# Tuning a minibinder against bacterial ribosomal protein uS15

The starting design was an 86-residue helical minibinder that laid its first and fourth helices against the target, bacterial small ribosomal subunit protein uS15.

Target sequence: MLTTEEKKQSFKKVSKNEKDTGSASVQISALTTKILKLNEHLKKNIHDFSSKRGLLKNVGQRRKLLKYLRNSDPKKYEEVLSALGLRK

Starting binder: DDELSESEKRSERVIAVLVFILENADLPEDEFEAKAERFLREELGLSDREVDFIMGIIRKALELLKKLDQEEAVDAMFDLFMKATQ

Here is the predicted structure of the unmutated complex.
């Protein structure tokens, strides 16, 4: 028989995990929008080195979140790729 | 674009290569290498000799990305390319 505290801990763990993957999806979407805007900006402002460094940072962050999502929730990962028109 | 200095052109190429690496690093090795050579030749306009040289550096950069935390790897890769293309 599980104690009340053990039941709370189990539920909390599941809820946090679901929040984490949903949050990753939202962040990946926001980063994708940022990356598109930066690429468009850089077509017109090719000498803006600060924006180029920002592009690199955002692409890197998106890669980390995609890898996290791929390992944590492969179905969601595929849905995000399809919804955002990201690769393959 | 039209008005970039040589220093700015070099920095732009380095950033473009790093973005390419981060977007493609998780492809199978054969696909990555073919895509990278095409990118260098077609998007950056590099000669065959330059492609061979830069591909060697890209392989080292992938090792850094595998070995280090990504933020550290990006900083190390940037320094690697900037030093190698001086």
């Amino acid at each position: 028989m599980l104690t009340t505290e053990e039941k709370k801990q189990s539920f909390k763990k599941v809820s946090k995990n679901e929040k984490d993957t949903g949050s990753a999806s939202v962040q990946i979407s926001a980063l994708t929008t940022k990356i598109l805007k930066l690429n468009e900006h850089l077509k017109k402002n090719i000498h803006d080195f600060s924006s180029k460094r920002g592009l690199l940072k955002n692409v890197g962050q998106r890669r980390k979140l995609l890898k996290y999502l791929r390992n944590s929730d492969p179905k969601k990962y595929e849905e995000v790729l399809s919804a955002l028109g990201l690769r393959k | 674009d039209d008005e970039l200095s040589e220093s700015e052109k070099r920095s732009e190429r380095v950033i473009a290569v790093l973005v390419f690496i981060l977007e493609n690093a998780d492809l199978p090795e054969d696909e990555f290498e073919a895509k990278a050579e095409r990118f260098l030749r077609e998007e950056l306009g590099l000669s065959d000799r330059e492609v061979d040289f830069i591909m060697g550096i890209i392989r080292k950069a992938l090792e850094l990305l595998k070995k280090l935390d990504q933020e550290e790897a990006v900083d190390a890769m940037f320094d690697l390319f900037m030093k190698a293309t001086q």

Binder Leu18, Val19, Leu22 and Val74 covered a hydrophobic patch formed by target Leu55, Leu56 and Val59. Nearby, binder Glu12, Glu23, Asp26 and Glu71 formed salt bridges with target Lys52, Arg62, Arg63 and Lys64, respectively.

All structures and binding outcomes here were computed, not measured. Every swap was in the binder, and each variant was built on and compared with the baseline, the best design up to then.

## 1. S11N, E12N and Q70Y

The predicted effect of S11N, E12N and Q70Y on binding was strongly unfavorable. No reliable pose emerged. Binder Ser11 had touched target Phe49, and E12N removed the charge paired with target Lys52. Binder Gln70 had hydrogen-bonded to target Arg63 and the Gly60 backbone, a snug site that may not admit a ring.

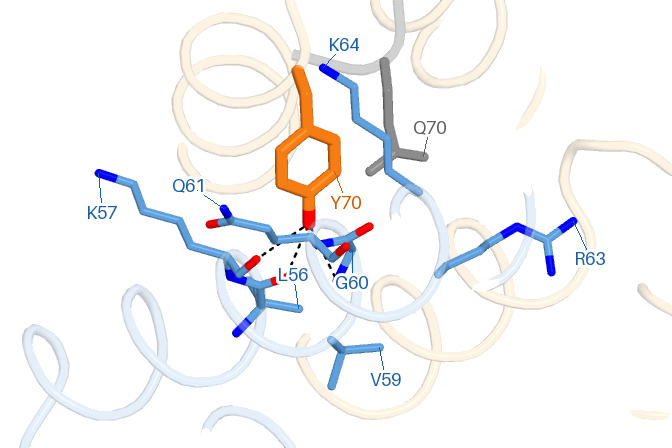
Q70Y near target Gly60, Arg63 and Lys64, with the old side chain gray, the new one orange and target residues blue. Throughout, dashed lines are the polar contacts of just the one model drawn; the discussion ignores those that don't recur across predictions.

## 2. L4M and I15L

With L4M and I15L, the design was predicted to bind about as well as the baseline. Binder Met4 touched target Ile46, as leucine had. Binder Leu15 kept isoleucine's contact with target Lys52 and also reached Leu55 and Leu56, but that brought no clear benefit, and neither swap was kept.

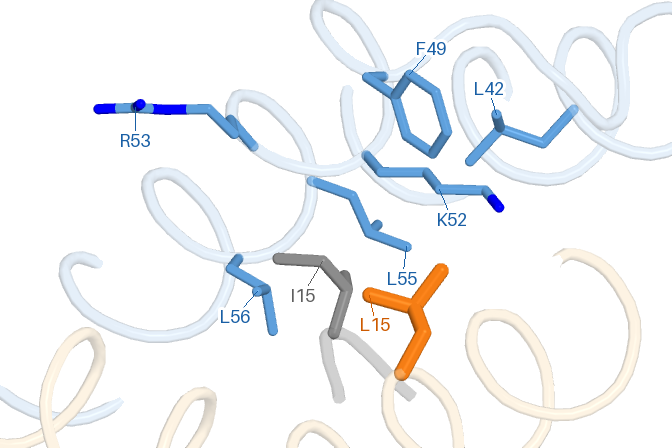
I15L beside target Lys52, Leu55 and Leu56.

## 3. V19I and Q70W

For V19I with Q70W, predicted affinity fell steeply. The complex could not be modelled with confidence. Binder Val19 had nestled against target Leu55, Leu56 and Val59, perhaps with no room for another carbon, while tryptophan lacks the amide that binder Gln70 used for hydrogen bonding.

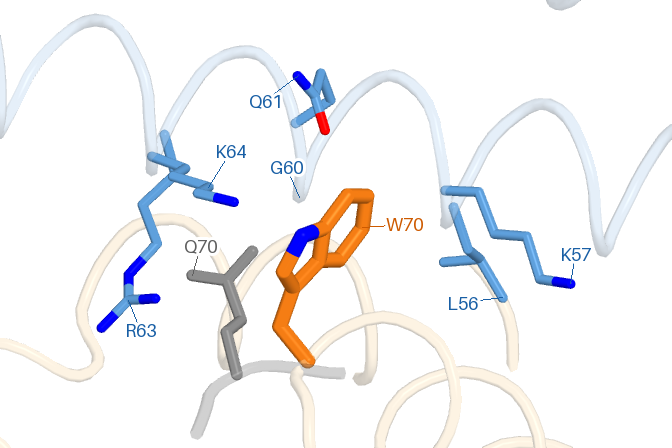
Q70W near target Gly60, Arg63 and Lys64.

## 4. L22K and E23T

The L22K, E23T variant was expected to bind far less tightly than the baseline. Its placement was uncertain, but charge offers a plausible explanation. Lysine put a positive group where binder Leu22 had met target Val59 and Arg63, and threonine removed the acid paired with target Arg62.

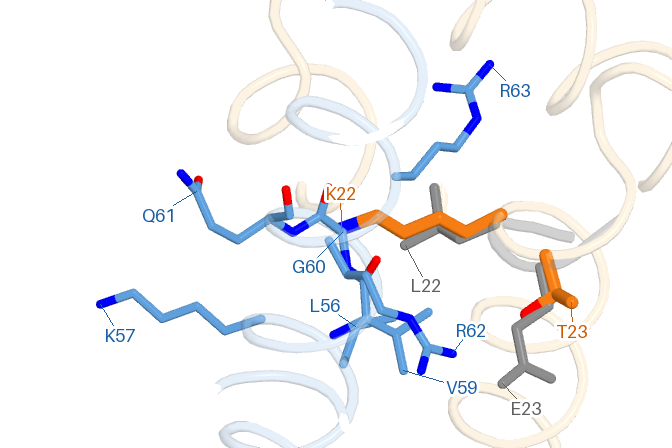
L22K and E23T laid onto the earlier pose, near target Val59, Arg62 and Arg63.

## 5. L4M, L18M and D75E

L4M, L18M and D75E together had essentially no predicted effect on binding. The binder's new methionines preserved the contacts with target Ile46 and Leu56. Binder Glu75 formed a salt bridge to target Arg53 that the shorter aspartate had not, while binder Leu22 lost touch with target Arg63. The baseline stayed.

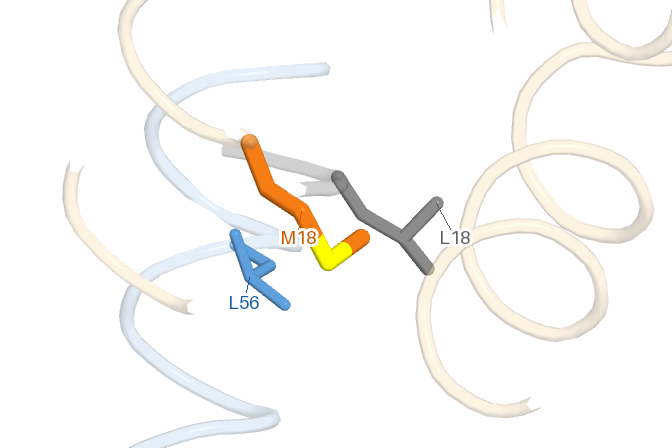
L18M beside target Leu56.

## 6. V19I and L22V

V19I with L22V made a much weaker predicted binder. There was no dependable pose to inspect. Both binder positions had rested on target Val59, so enlarging one side chain and shortening the other may have spoiled a close fit, even though both remained hydrophobic.

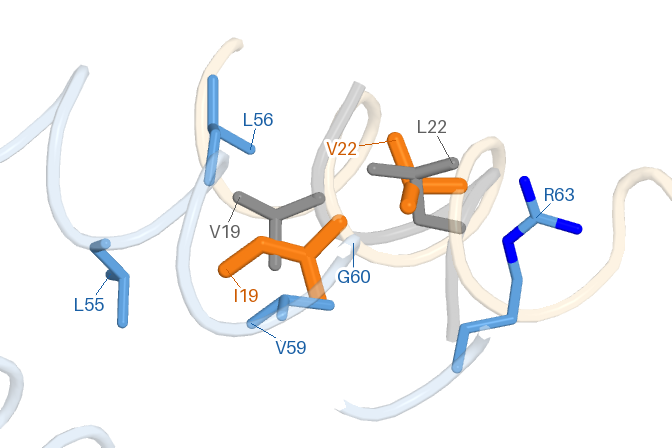
V19I and L22V near target Leu55, Leu56, Val59 and Arg63.

## 7. L18M and E23M

With L18M and E23M, predicted affinity fell. Binder Met18 still met target Leu56, but Met23 only grazed target Arg62, where glutamate had made a salt bridge. New contacts elsewhere, including binder Asp75 and Phe78 with target Arg53, did not compensate. Since L18M had been tolerated in variant 5, the missing acid was the likelier cause.

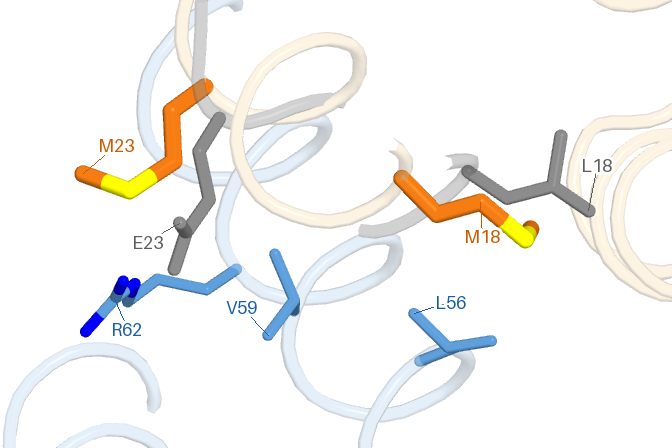
L18M and E23M near target Leu56, Val59 and Arg62.

## 8. L18F and F78Y

The L18F, F78Y variant was expected to bind much more weakly than the baseline. It found no convincing position on the target. Binder Leu18 had leaned on target Leu56, where a rigid ring may fit worse than leucine or methionine. Binder Phe78 had only brushed target Phe49 and Arg53, and its added hydroxyl's role was unclear.

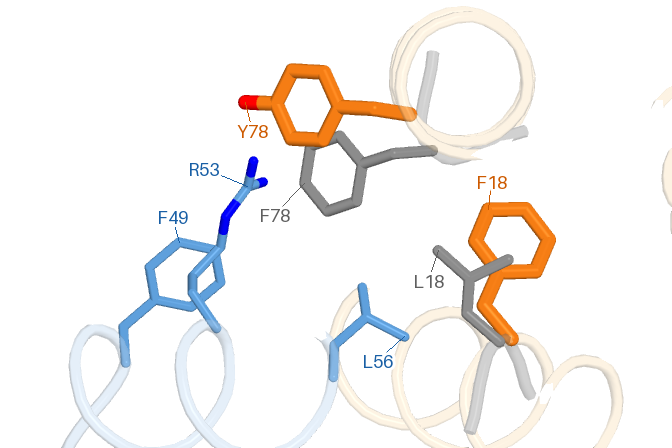
L18F and F78Y laid onto the earlier pose, near target Phe49, Arg53 and Leu56.

## 9. D1L, L4M and E23D

The predicted effect of D1L, L4M and E23D was favorable, and this became the baseline. Binder position 1 made no lasting target contact either way, and Met4 still touched target Ile46. Binder Asp23 held the salt bridge to target Arg62 with a shorter side chain. Meanwhile, binder Ile15 gained target Leu56 and binder Leu22 lost target Arg63. A less flexible acid may have helped, but no swap was isolated.

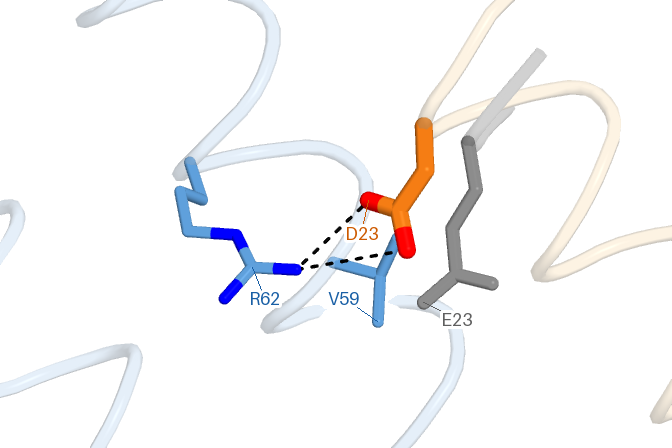
E23D beside target Val59 and Arg62.

## 10. E3G and I15L

E3G with I15L gave a stronger predicted binder, and both swaps were carried forward. Binder position 3 had no persistent contact before or after. Binder Leu15 added target Leu55 to its contacts with Lys52 and Leu56, although binder Glu71 lost its bridge to target Lys64. Fuller coverage of the patch may have helped, but I15L had brought no gain in variant 2, so the glycine or the changed background could also matter.

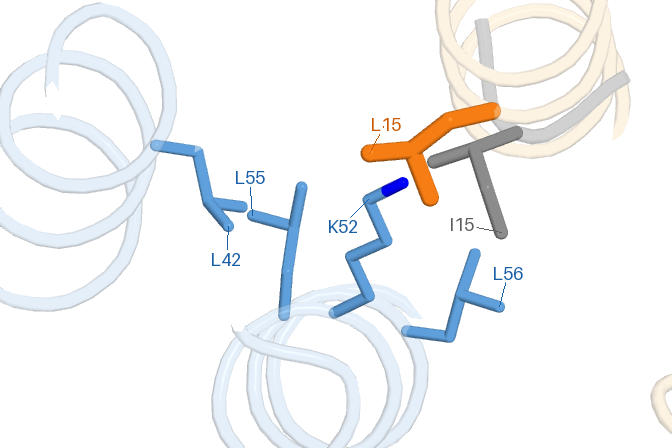
I15L among target Lys52, Leu55 and Leu56.

## 11. L1Q, D23Q and D26E

For L1Q, D23Q and D26E, modelled affinity dropped sharply. Binder position 1 stayed clear of the target. Binder Gln23 touched target Val59 instead of pairing with Arg62, and binder Glu26 kept target Arg63 but traded Lys67 for Arg70. Contacts shifted farther away too, with binder Leu15 leaving target Leu55. As in variant 7, losing the acid at 23 was a likely contributor.

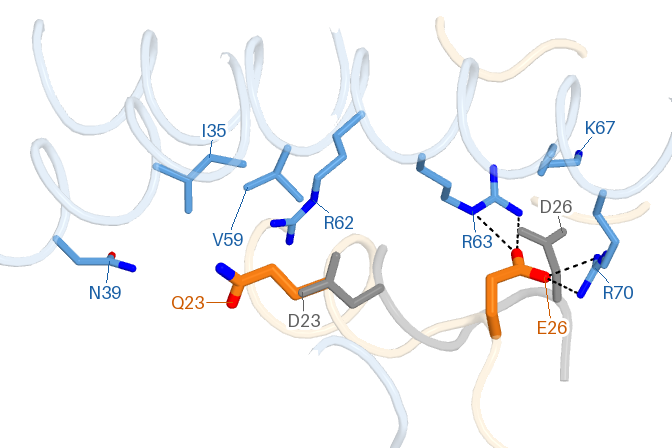
D23Q and D26E near target Val59, Arg62, Arg63, Lys67 and Arg70.

## 12. E8S, D26Y and Q70W

The E8S, D26Y, Q70W variant was predicted to bind far less tightly. No trustworthy pose resulted. In the baseline, binder Glu8 had touched target Ile46 and hydrogen-bonded to His47, while binder Asp26 bridged target Arg63 and Lys67. Serine probably lacked the reach, tyrosine lacked the charge, and tryptophan again replaced the amide of binder Gln70.

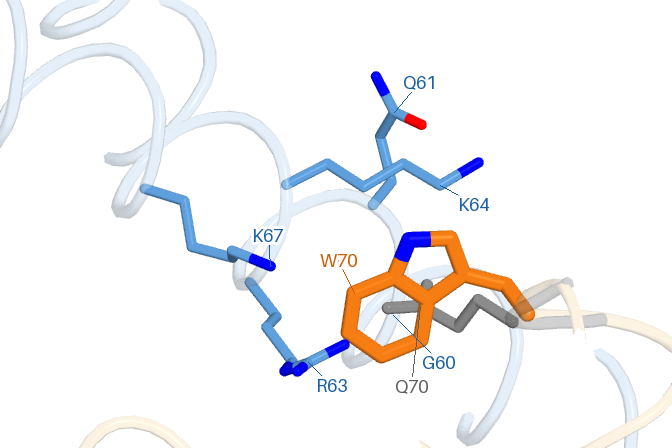
Q70W laid onto the earlier pose, near target Gly60, Arg63 and Lys64.

## 13. E8R, E12D and D26H

E8R, E12D and D26H were computed to be highly unfavorable for binding. The binding mode was left unresolved. Binder Glu12 had by now been only skimming target Ile46 and Lys52. The other swaps looked costlier, reversing the charge beside target His47 and removing the acid facing target Arg63 and Lys67.

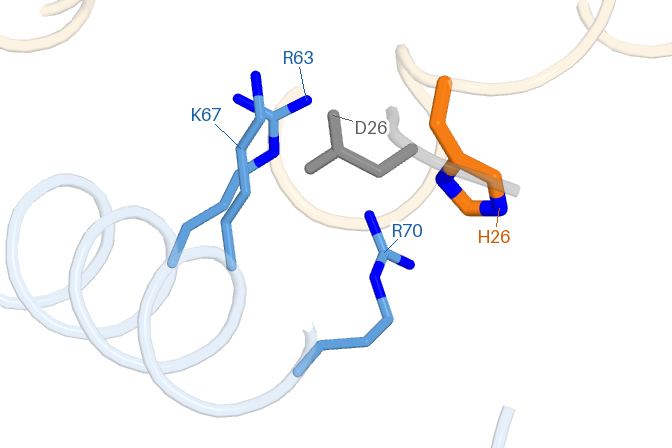
D26H near target Arg63, Lys67 and Arg70.

## 14. L1F, D26Q and Q70E

L1F, D26Q and Q70E produced a far weaker predicted binder. The model could not place it reliably. Binder Leu1 had made no stable contact, but D26Q removed the charge behind the bridges to target Arg63 and Lys67. Glutamate at 70 matches glutamine in size yet cannot donate a side-chain hydrogen bond, which the target's Gly60 backbone may require.

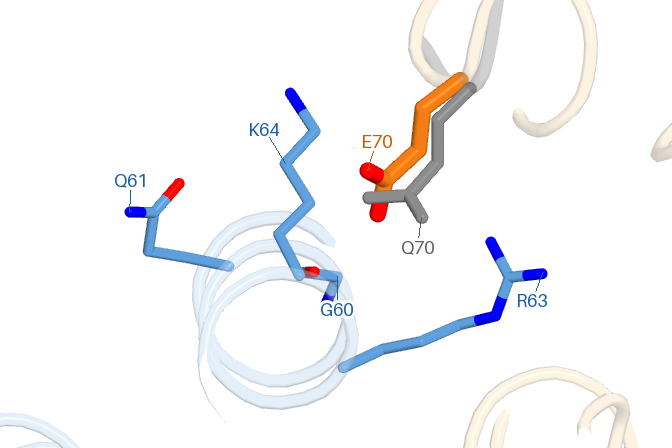
Q70E laid onto the earlier pose, near target Gly60, Arg63 and Lys64.

## 15. E12Y and F78Q

With E12Y and F78Q, predicted affinity rose, making this the new baseline. Where glutamate had made only glancing contact, binder Tyr12 lay against target Lys43 and Ile46 and hydrogen-bonded to Asn39. Tyrosine plausibly suited this spot by combining a broad nonpolar face with a polar tip. Binder Gln78 reached target Leu56, whereas phenylalanine had held no regular contact, so either swap may have contributed. Binder Met4 also gained target Lys43, while binder Ser11 lost a hydrogen bond to target Lys52.

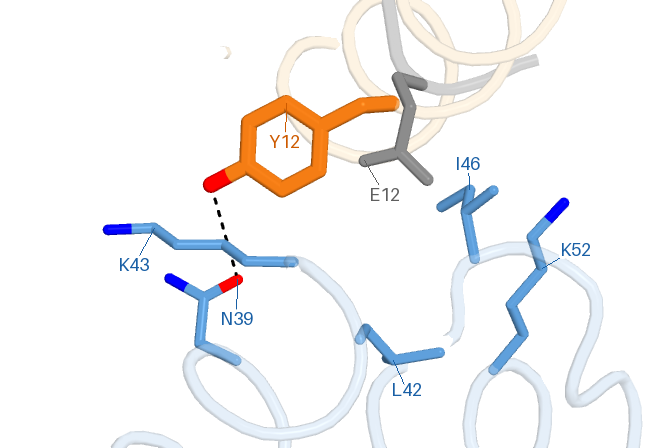
E12Y beside target Asn39, Lys43 and Ile46.

## 16. S5T, L64I and V74I

The S5T, L64I, V74I variant was expected to bind about as tightly as the baseline. Binder positions 5 and 64 remained out of steady contact, and binder Ile74 met target Leu56 just as valine had. These conservative swaps were not kept.

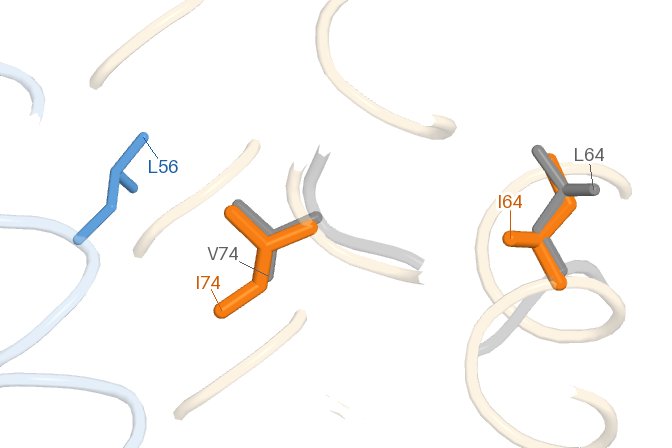
V74I and L64I, with target Leu56.

## 17. L18F, D23E and L65R

The predicted effect of L18F, D23E and L65R was severely unfavorable. No credible pose was obtained. D23E restored an acid that had worked in the starting design, making the others likelier culprits. L18F again put a ring by target Leu56, and L65R placed a positive charge where binder Leu65 had touched target Arg63.

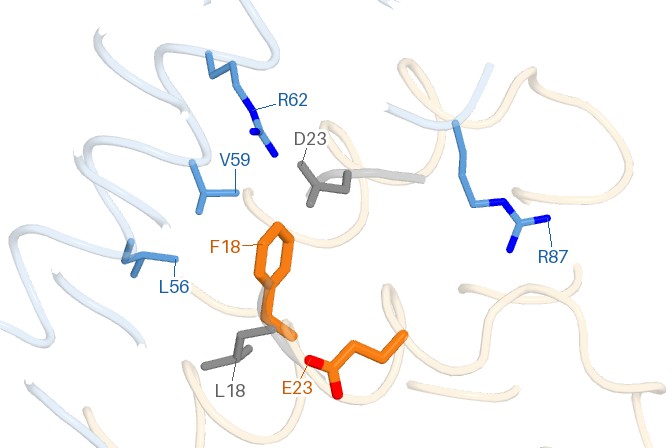
L18F and D23E near target Leu56, Val59 and Arg62.

## What this target wants from a binder

The best design was variant 15, carrying D1L, E3G, L4M, E12Y, I15L, E23D and F78Q. It was predicted to bind far better than the start, with a confidently modelled interface.

Final binder: LDGMSESEKRSYRVLAVLVFILDNADLPEDEFEAKAERFLREELGLSDREVDFIMGIIRKALELLKKLDQEEAVDAMQDLFMKATQ

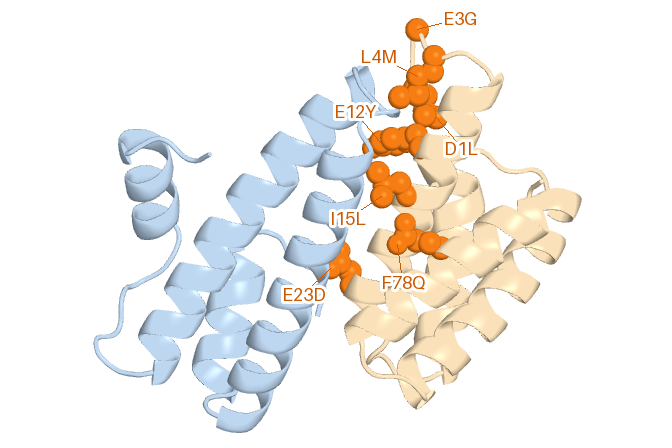
The final complex, with the target pale blue, the binder pale orange and side chains that differ from the start as orange spheres.

The predictions favored aliphatic side chains at binder positions 15, 18, 19, 22 and 74, covering target Leu55, Leu56 and Val59. Methionine at 18 and isoleucine at 74 were tolerated. At the edges, the best design used binder Tyr12 against target Asn39, Lys43 and Ile46, and binder Gln78 against target Leu56.

Along the target's basic stretch, they favored acids at binder 23 and 26, with aspartates pairing with target Arg62 and Arg63. Binder Gln70 seemed worth keeping for its hydrogen bonds to target Gly60 and Arg63, since every variant replacing it fared far worse.

The predictions argued against neutralizing those acids, adding positive charge at binder 22 or 65, and introducing phenylalanine at 18 or isoleucine at 19. All these swaps came in combinations, so their individual costs remain inferences.